A nanobody against an ArsR-family regulator: reading an interface one candidate at a time

How does a small protein hold on to a surface that is greasy and positively charged at once? That is the problem posed by this target, an ArsR family transcriptional regulator from Nitrososphaerota (the sequence may be a single domain of it). Its binding site pairs a loop carrying L8, F10 and F13 with a helix where V77, T80, F81 and L84 sit among the basic residues K73, R75 and K79. Nonpolar side chains suit the first group, while negative charge or hydrogen bonds suit the second.

Target sequence: MSANHGQLVFTRFNHTEIAILTLLVKKSLHVRALRRELADNGAVSKHLKHLEELDLIKREKIKGRIINILTPKGRQVAKTFKILVV

The binder is a nanobody, a single antibody domain that reads its target mostly through three loops, CDR1 to CDR3. Numbering simply runs along each chain as shown.

Starting design: QVQLVESGGGLAQAGGSLRLSCAASGRTDSIDVSAWFRQPPGKEREFVAAGFWRWGLIYYADSVKGRFTISRDNAKNTVYLQMNSLKPEDTAVYYCAAVELSDDPDGPPKLYWGQGTQVTVSS

Backbone model:
């Protein structure tokens, strides 16, 4: 039991995933807008799925579009990273 | 309030290893996130690694991914950075940081810094 780590997740974040979270702090966005903003547009959907699995975003269908929205956890993570980078 | 003291820096050969420690004291139960930064000579401080302990998440800068590992020993209130496969470009002053998140989800995090420890990697 003494070897119980708080680290259950290996390196899951890359710069694209942090960039996604940072963009979503300003405004909830659909995947097309995220692809436009990011250089790594081939993997955006995979990153969004991963962020959703981590409960950092939720995806909601609004007027026929899937909108990516930060969860409270995701907002804290994104704001924390933004403070650490600056 | 939280105080952080880094140790374990020094000289290493390229390809070698070092283990940095960041001992925390004070209100250590308020630490939600730990991070390592580094400042190479003549350059801006840059992010290295973070542990979001509350949520079990770890993030690494691309430049250190697969070579560096962040971990924490809660019993000792100490965070580690295991640095393997060291390169001359890893030469920097390494800083530990601790983050206390606000109870208000929209409130700003509170950030604490250590004094830094020098790592020098020779060719």
């Amino acid at each position: 039991m003494s070897a119980n780590h708080g680290q259950l997740v290996f390196t899951r974040f890359n710069h694209t995933e942090i960039a996604i979270l940072t963009l979503l702090v300003k405004k909830s966005l659909h995947v097309r807008a995220l692809r436009r903003e990011l250089a790594d547009n081939g993997a955006v959907s995979k990153h969004l799925k991963h962020l959703e699995e981590l409960d950092l975003i939720k995806r909601e269908k609004i007027k026929g579009r899937i909108i990516n929205i930060l969860t409270p956890k995701g907002r804290q993570v994104a704001k924390t990273f933004k403070i650490l980078v600056v | 309030q939280v105080q952080l003291v880094e140790s374990g820096g020094g000289l290493a050969q390229a390809g070698g290893s070092l283990r940095l420690s960041c001992a925390a004291s004070g209100r250590t139960d308020s630490i939600d996130v730990s991070a390592w930064f580094r400042q190479p000579p003549g350059k801006e401080r840059e992010f290295v690694a973070a542990g979001f302990w509350r949520w079990g998440l770890i993030y690494y800068a691309d430049s250190v991914k697969g070579r560096f590992t962040i971990s924490r020993d809660n019993a000792k209130n100490t965070v580690y950075l295991q640095m393997n496969s060291l390169k001359p470009e890893d030469t920097a002053v390494y800083y530990c940081a601790a983050v206390e998140l606000s109870d208000d989800p929209d409130g700003p995090p509170k950030l604490y810094w250590g004094q830094g420890t020098q790592v020098t990697v020779s060719s």

In the starting model, CDR2 residues L57 and Y59 cover target F13, W55 lies on K73, Q76 and V77, and CDR3 residue V99 meets T80 and L84. Everything here, structures and outcomes alike, comes from computation; no experiment has tested any of it.

What happens if CDR2 is rebuilt with G56L, L57A and I58L, while CDR3 takes S102R?

Prediction: predicted binding is improved, and this candidate becomes the best design so far. G56 only grazed the target, whereas L56 reaches L8 and F10 and pairs backbone to backbone with T11. A57 keeps F13 but gives up L54 and L56 of the target. L58 now contacts F10 and pairs through its backbone with T11 and F13, and the backbone of R102 hydrogen-bonds to Q76. Leucine's nonpolar side chain probably suits the greasy loop, though the four mutations share the credit.

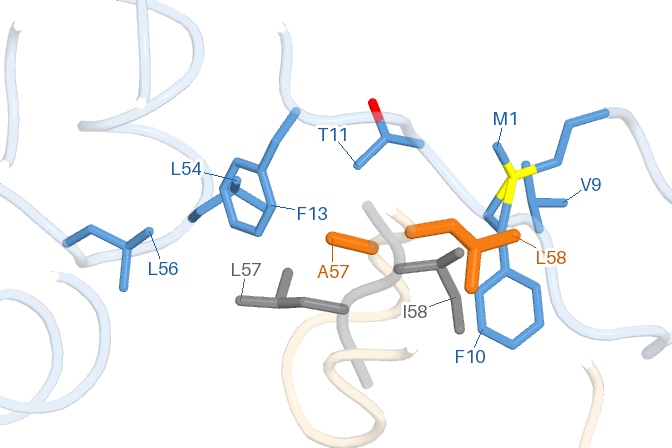
Close-up of I58L and L57A near target residues F10, T11, F13 and L54, with the old side chains gray, the new ones orange and the target's residues blue. In every panel, a dashed line is a polar contact in that particular model; the description keeps to bonds found in a majority of the models.

Can the aromatic pair in CDR2 change, with F52M and Y59W, alongside P105A and G107L in CDR3?

Prediction: predicted affinity falls by a large margin, so the best design so far stays. M52 retains F13 and F81 but loses V77 and T80. W59 gains L84 yet gives up F13 and the hydrogen bond Y59 made with H15. In CDR3, A105 no longer touches P72 and R75, and the backbone hydrogen bond from G107 to Q76 disappears. The loss of contacts on both loops plausibly explains the drop, but not which mutation matters most.

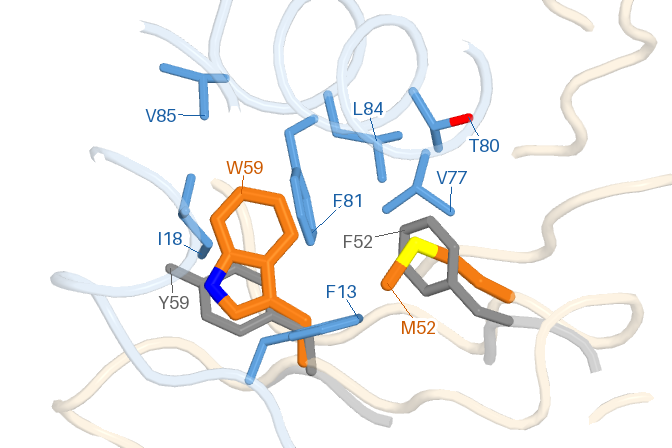
Close-up of Y59W and F52M, with target residues including F13, I18, F81 and L84.

Does an aromatic ring help at the CDR3 position facing Q76, through L101F alone?

Prediction: predicted binding is essentially unchanged, and the mutation is not carried forward. Both L101 and F101 rest against Q76. One nonpolar side chain replaces another with the same partner, which may be why little shifts.

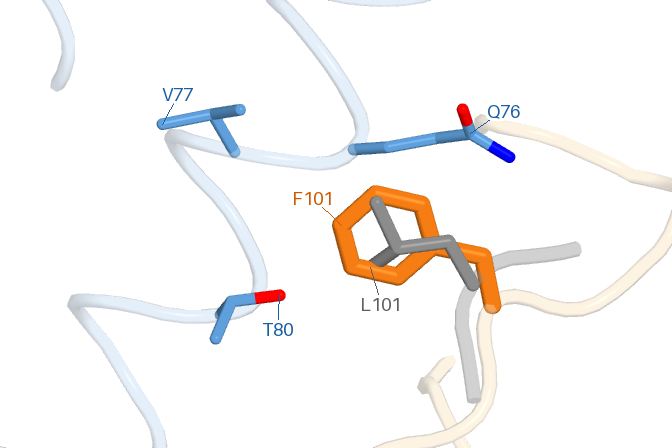
Close-up of L101F beside target residues Q76, V77 and T80.

What if four positions change at once: L58M in CDR2, with L101K, D106G and P109A in CDR3?

Prediction: the combination is strongly disfavored by the calculation, and the best design so far stays. The model finds no trustworthy placement for this candidate, so its new contacts cannot be read. Before the change, L58 covered F10, D106 formed a salt bridge with R75, and P109 touched K79 and I83. Adding a lysine and removing an aspartate near a basic helix is a likely charge penalty, though the group cannot be untangled.

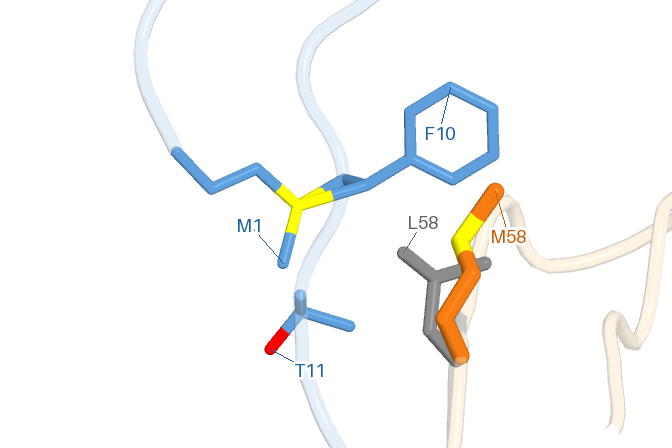
Close-up of L58M, with the variant laid onto the earlier design's pose near target residues F10 and T11.

Is there room for a larger, aromatic side chain at CDR3 position 99, with V99Y?

Prediction: predicted affinity decreases sharply, and V99 is kept. The contacts alone do not explain it: Y99 still meets T80 and adds L84, and the binder's F52 gains L84 too. Tyrosine's extra size and its polar hydroxyl may simply fit poorly here.

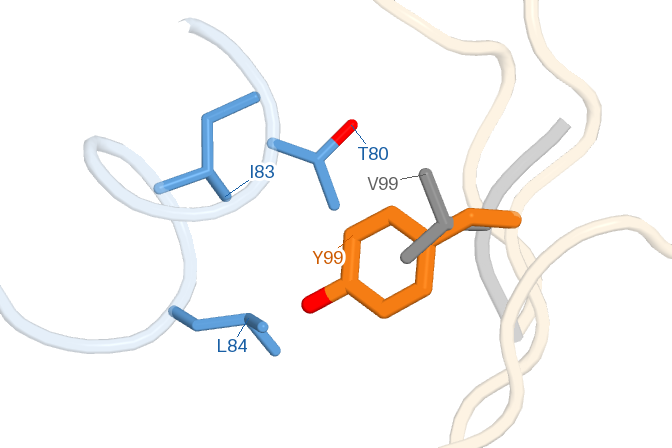
Close-up of V99Y near target residues T80, I83 and L84.

Does the negative charge at CDR3 position 104 matter, if D104N removes it?

Prediction: predicted binding is unchanged, and D104 stays. The backbone of D104 hydrogen-bonded to Q76, and N104 has no lasting contact. The side chain itself was not touching the target, so losing its charge probably costs little.

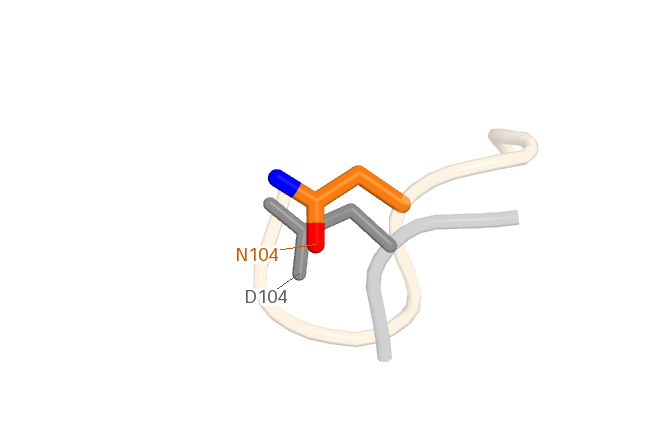
Close-up of D104N, where no target residue is close enough to be drawn.

Can the large tryptophan in CDR2 be trimmed, using W55L alone?

Prediction: the mutation is favored by the calculation, and W55L joins the best design so far. This is surprising on contacts, because W55 lay against L54, L56, K73 and V77 of the target while L55 keeps only L56. The contact list does not account for the gain; a smaller nonpolar side chain may just sit more easily.

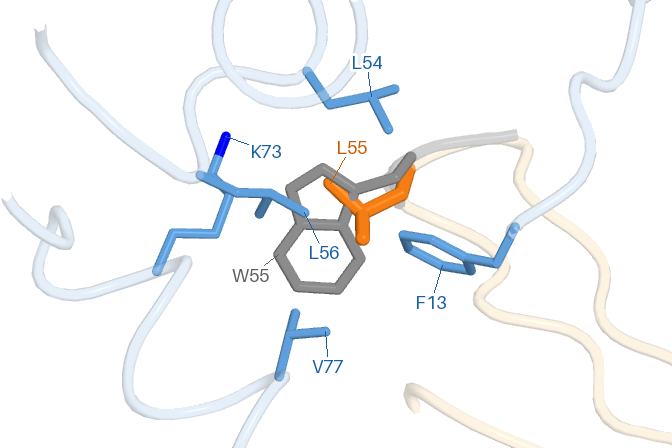
Close-up of W55L near target residues L54, L56, K73 and V77.

What does a swap across two loops do, with L56G in CDR2 plus L101F and G107L in CDR3?

Prediction: predicted affinity neither rises nor falls noticeably, and none of the three is kept. G56 holds its backbone pairing with T11 but loses L8 and F10. F101 moves from T80 to Q76 and V77, L107 gains a backbone hydrogen bond to Q76, and D106 forms a salt bridge with R75, while P105 loses its backbone bond to K79. Gains in CDR3 may be offsetting the nonpolar contact lost in CDR2.

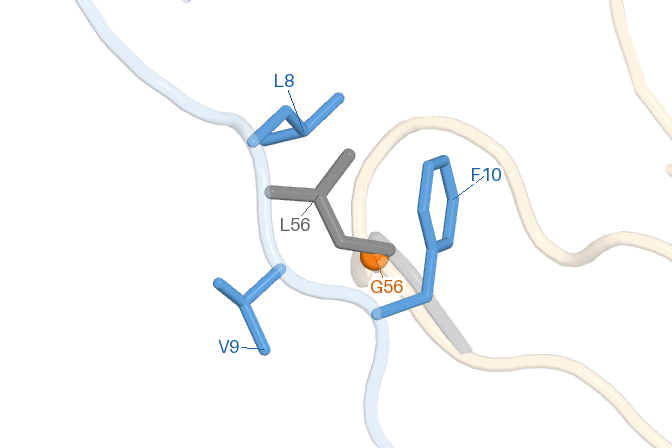
Close-up of L56G near target residues L8, V9 and F10.

Is the aspartate at CDR3 position 103 needed, or will D103S do?

Prediction: predicted binding is unchanged, and D103 remains. D103 only brushed Q76 and S103 makes no steady contact, although the backbone bond from R102 to Q76 also goes. A side chain with so little contact probably has little to lose.

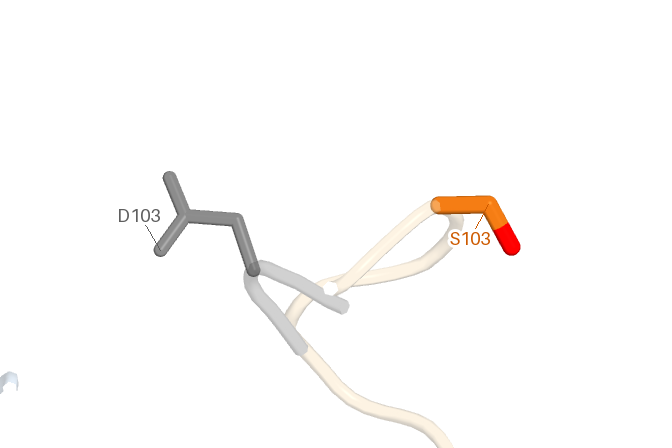
Close-up of D103S, with the old binder laid onto the new pose and no target residue close enough to be drawn.

Can a new charge pay its way, when P108E and L111A in CDR3 come with L56G and A57I in CDR2?

Prediction: predicted affinity falls heavily, and the best design so far stays. E108 does form a salt bridge with K79, and I57 adds L54 to F13. Against that, G56 loses L8 and F10, A111 loses its light touch on I83 and L84, F52 leaves F13, and P105 drops its backbone bond to K79. One opposite-charge pair evidently does not rescue this set, but the contacts do not single out a culprit.

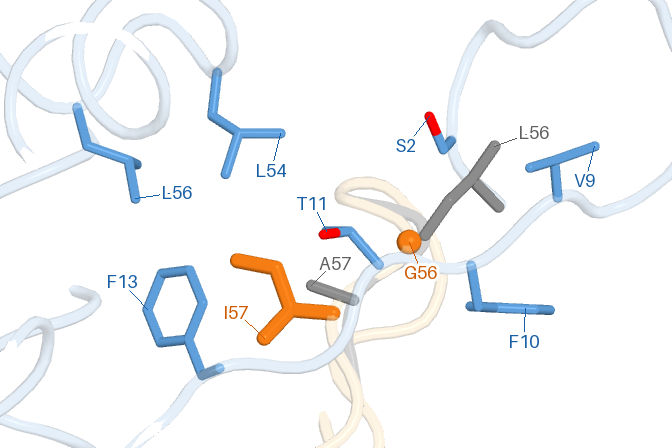
Close-up of L56G and A57I, with target residues including F10, T11, F13 and L54.

Does it matter which basic residue sits at CDR3 position 102, if R102K is made?

Prediction: predicted binding holds steady, and R102 is retained. The backbone of R102 bonded to Q76, while K102 merely grazes that residue. Both side chains carry a positive charge, which may be why the exchange is neutral.

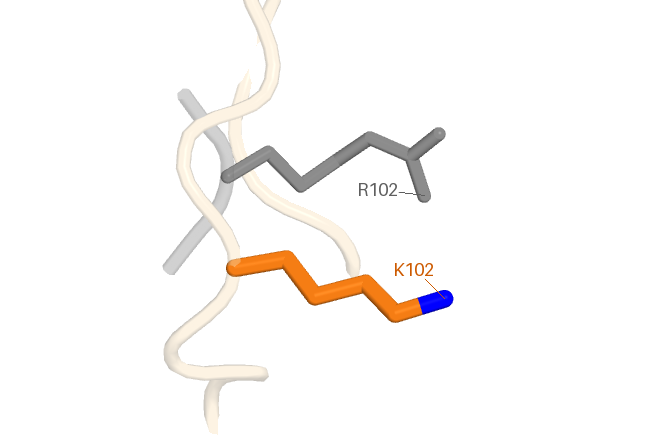
Close-up of R102K, where no target residue is close enough to be drawn.

Would a single added hydroxyl help in CDR2, through F52Y?

Prediction: predicted binding is reduced, and F52 is kept. Y52 preserves the contacts with F13, V77, T80 and F81 and even gains a hydrogen bond to T80, while Y59 loses F81. Burying a polar hydroxyl among mostly nonpolar neighbors may cost more than the new bond returns.

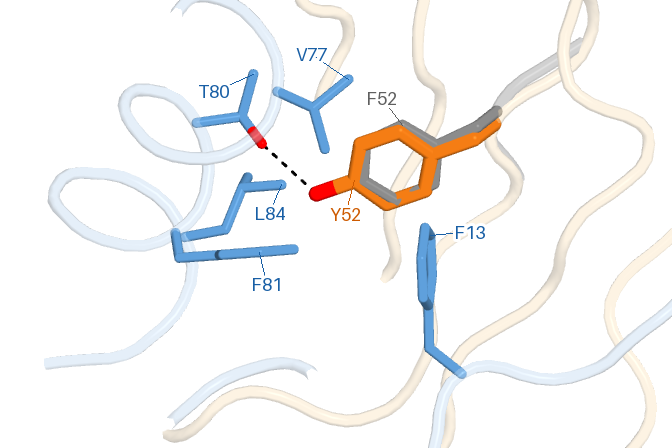
Close-up of F52Y, with target residues including F13, V77, T80 and F81.

How does the design take L58F in CDR2 together with P109D and L111F in CDR3?

Prediction: the trio is strongly disfavored by the calculation, and it is set aside. The modelled placement is too uncertain to read new contacts. Previously L58 covered F10 and paired with T11 and F13, P109 touched K79 and I83, and L111 lightly met I83 and L84. Putting a charged aspartate beside nonpolar I83 is one plausible cost, though nothing isolates it.

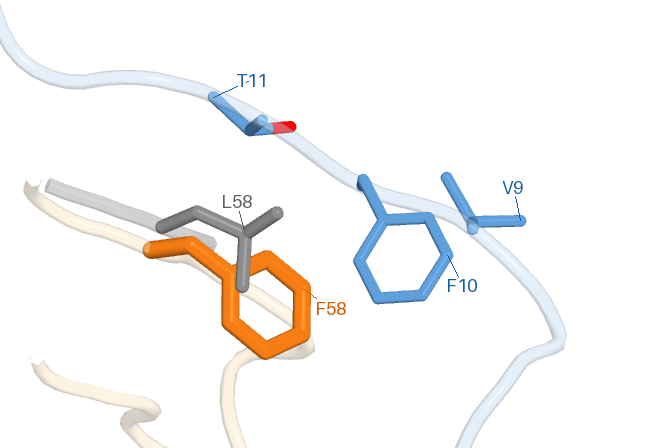
Close-up of L58F near target residues V9, F10 and T11.

Can CDR2 tolerate more polar character, with L55N, L56V and L58K together?

Prediction: predicted affinity decreases greatly, and the three leucines stay. V56 and K58 keep the listed contacts of the leucines they replace, including the backbone pairing with T11 and F13. N55 makes only faint contacts, and P109 loses K79. Polar or charged groups set against a greasy loop are the likely problem, though the mutations were not separated.

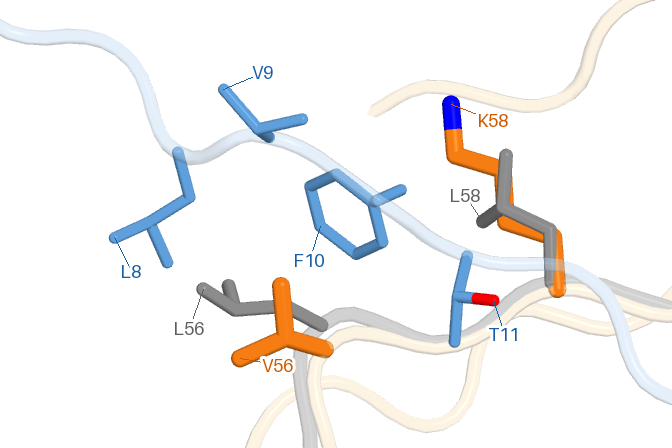
Close-up of L56V and L58K near target residues L8, V9, F10 and T11.

What about bulkier nonpolar choices, with L55M and L56F in CDR2 and D106F in CDR3?

Prediction: predicted binding is reduced, and the best design so far stands. On contacts the candidate looks richer: M55 adds F13, K73 and V77, F56 matches L56, and F106 rests on R75 with a backbone bond to K79. Replacing D106 removes a negative charge near those two basic residues, which may outweigh the extra contact.

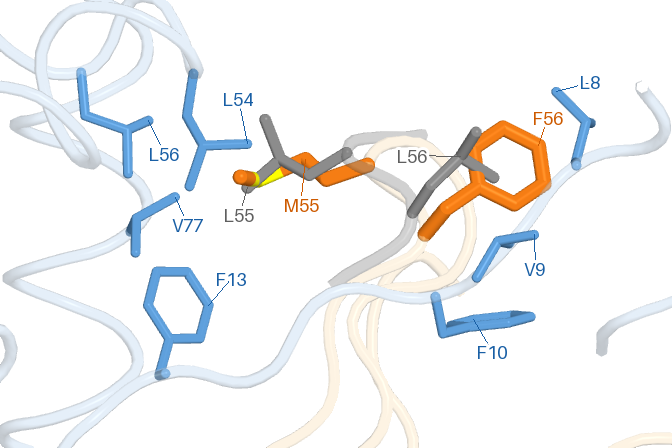
Close-up of L55M and L56F, with target residues including L8, F10, F13 and V77.

Could a large aromatic side chain find a partner at CDR3 position 103, using D103Y?

Prediction: predicted affinity is unchanged, and D103 stays. The faint touch on Q76 disappears and Y103 finds no steady replacement. With so little contact before or after, size probably matters little here.

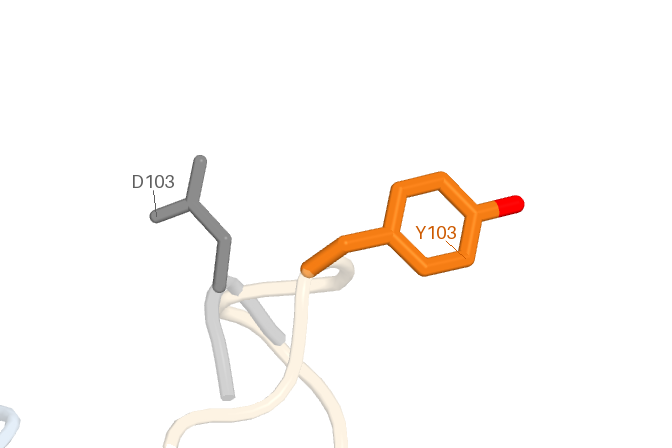
Close-up of D103Y, with the old binder laid onto the new pose and no target residue close enough to be drawn.

What if the changes span all three loops: A35V in CDR1, A57H and Y59Q in CDR2, and P109W in CDR3?

Prediction: predicted binding is reduced by a large margin, and none is carried forward. The model cannot place this candidate reliably. Before the change, Y59 covered F13, I18, F81 and V85, A57 met F13, and P109 touched K79 and I83. Losing the aromatic ring of Y59 from a nonpolar pocket is a likely contributor, but only one of four.

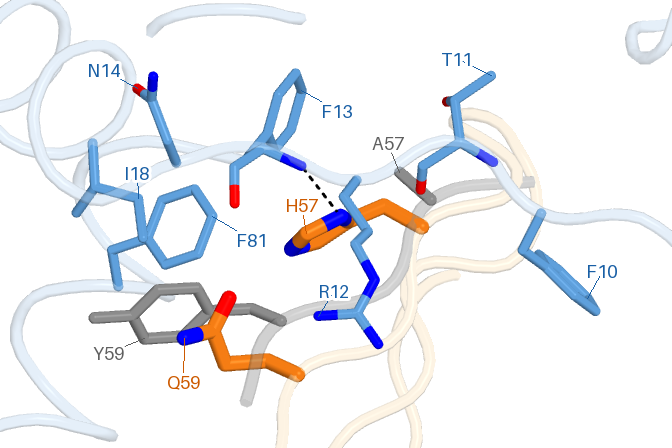
Close-up of A57H and Y59Q, with target residues including F13, N14, I18 and F81.

How do three nonpolar changes in CDR3 work together: L101F, G107L and L111I?

Prediction: predicted affinity increases, and this candidate becomes the best design so far. F101 shifts from T80 to Q76 and V77, and the backbone of L107 bonds to Q76. R102 now lies on Q76 and P105 on P72 and R75, although P105 loses its backbone bond to K79. I111 keeps only a light touch on I83. Broader nonpolar cover along the helix may be what helps, with the credit shared among the three.

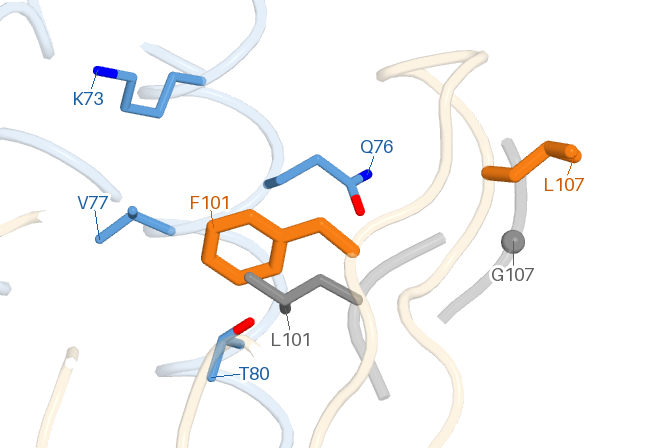
Close-up of L101F and G107L near target residues K73, Q76, V77 and T80.

That candidate is the overall best, and its predicted binding is far better than the starting design's.

Final design: QVQLVESGGGLAQAGGSLRLSCAASGRTDSIDVSAWFRQPPGKEREFVAAGFWRLLALYYADSVKGRFTISRDNAKNTVYLQMNSLKPEDTAVYYCAAVEFRDDPDLPPKIYWGQGTQVTVSS

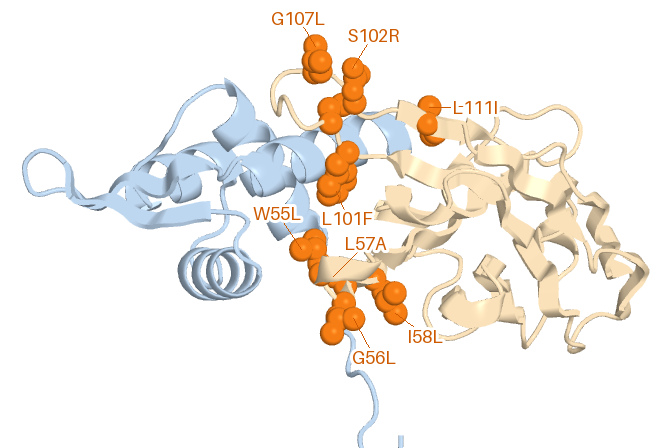
The whole final complex, with the target pale blue, the binder pale orange and the side chains that differ from the start shown as orange spheres.

What does this target want from a binder? The predictions favor a nonpolar CDR2 laid against the loop around F10 and F13. Leucine at 55 has the clearest support, since it won as a lone change from tryptophan. Leucines at 56 and 58 and alanine at 57 arrived together in an improved candidate, so their separate worth is open, and glycine at 56 also appeared in a neutral combination. Position 52 favors phenylalanine, as the added hydroxyl of tyrosine alone was costly. Tyrosine at 59 covers F13, I18 and F81 and bonds to H15; both combinations that replaced it did badly.

In CDR3, a small valine at 99 is strongly favored over tyrosine. Phenylalanine at 101 is neutral alone but part of the improved trio with L107 and I111. An acid at 106 makes sense beside R75, and both combinations lacking it lost, though neither isolates it. Proline at 109 was likewise replaced only in losing groups. Positions 103 and 104 tolerate the changes tried, as does lysine at 102, so they are reasonable places to adjust other properties.

The things to avoid, on these predictions, are extra bulk at 99, a polar group at 52 and, more tentatively, polar side chains at 55 and 58 or the loss of negative charge at 106. Contact counting is a poor guide by itself: W55L improved with fewer contacts, and F52Y declined despite a new hydrogen bond.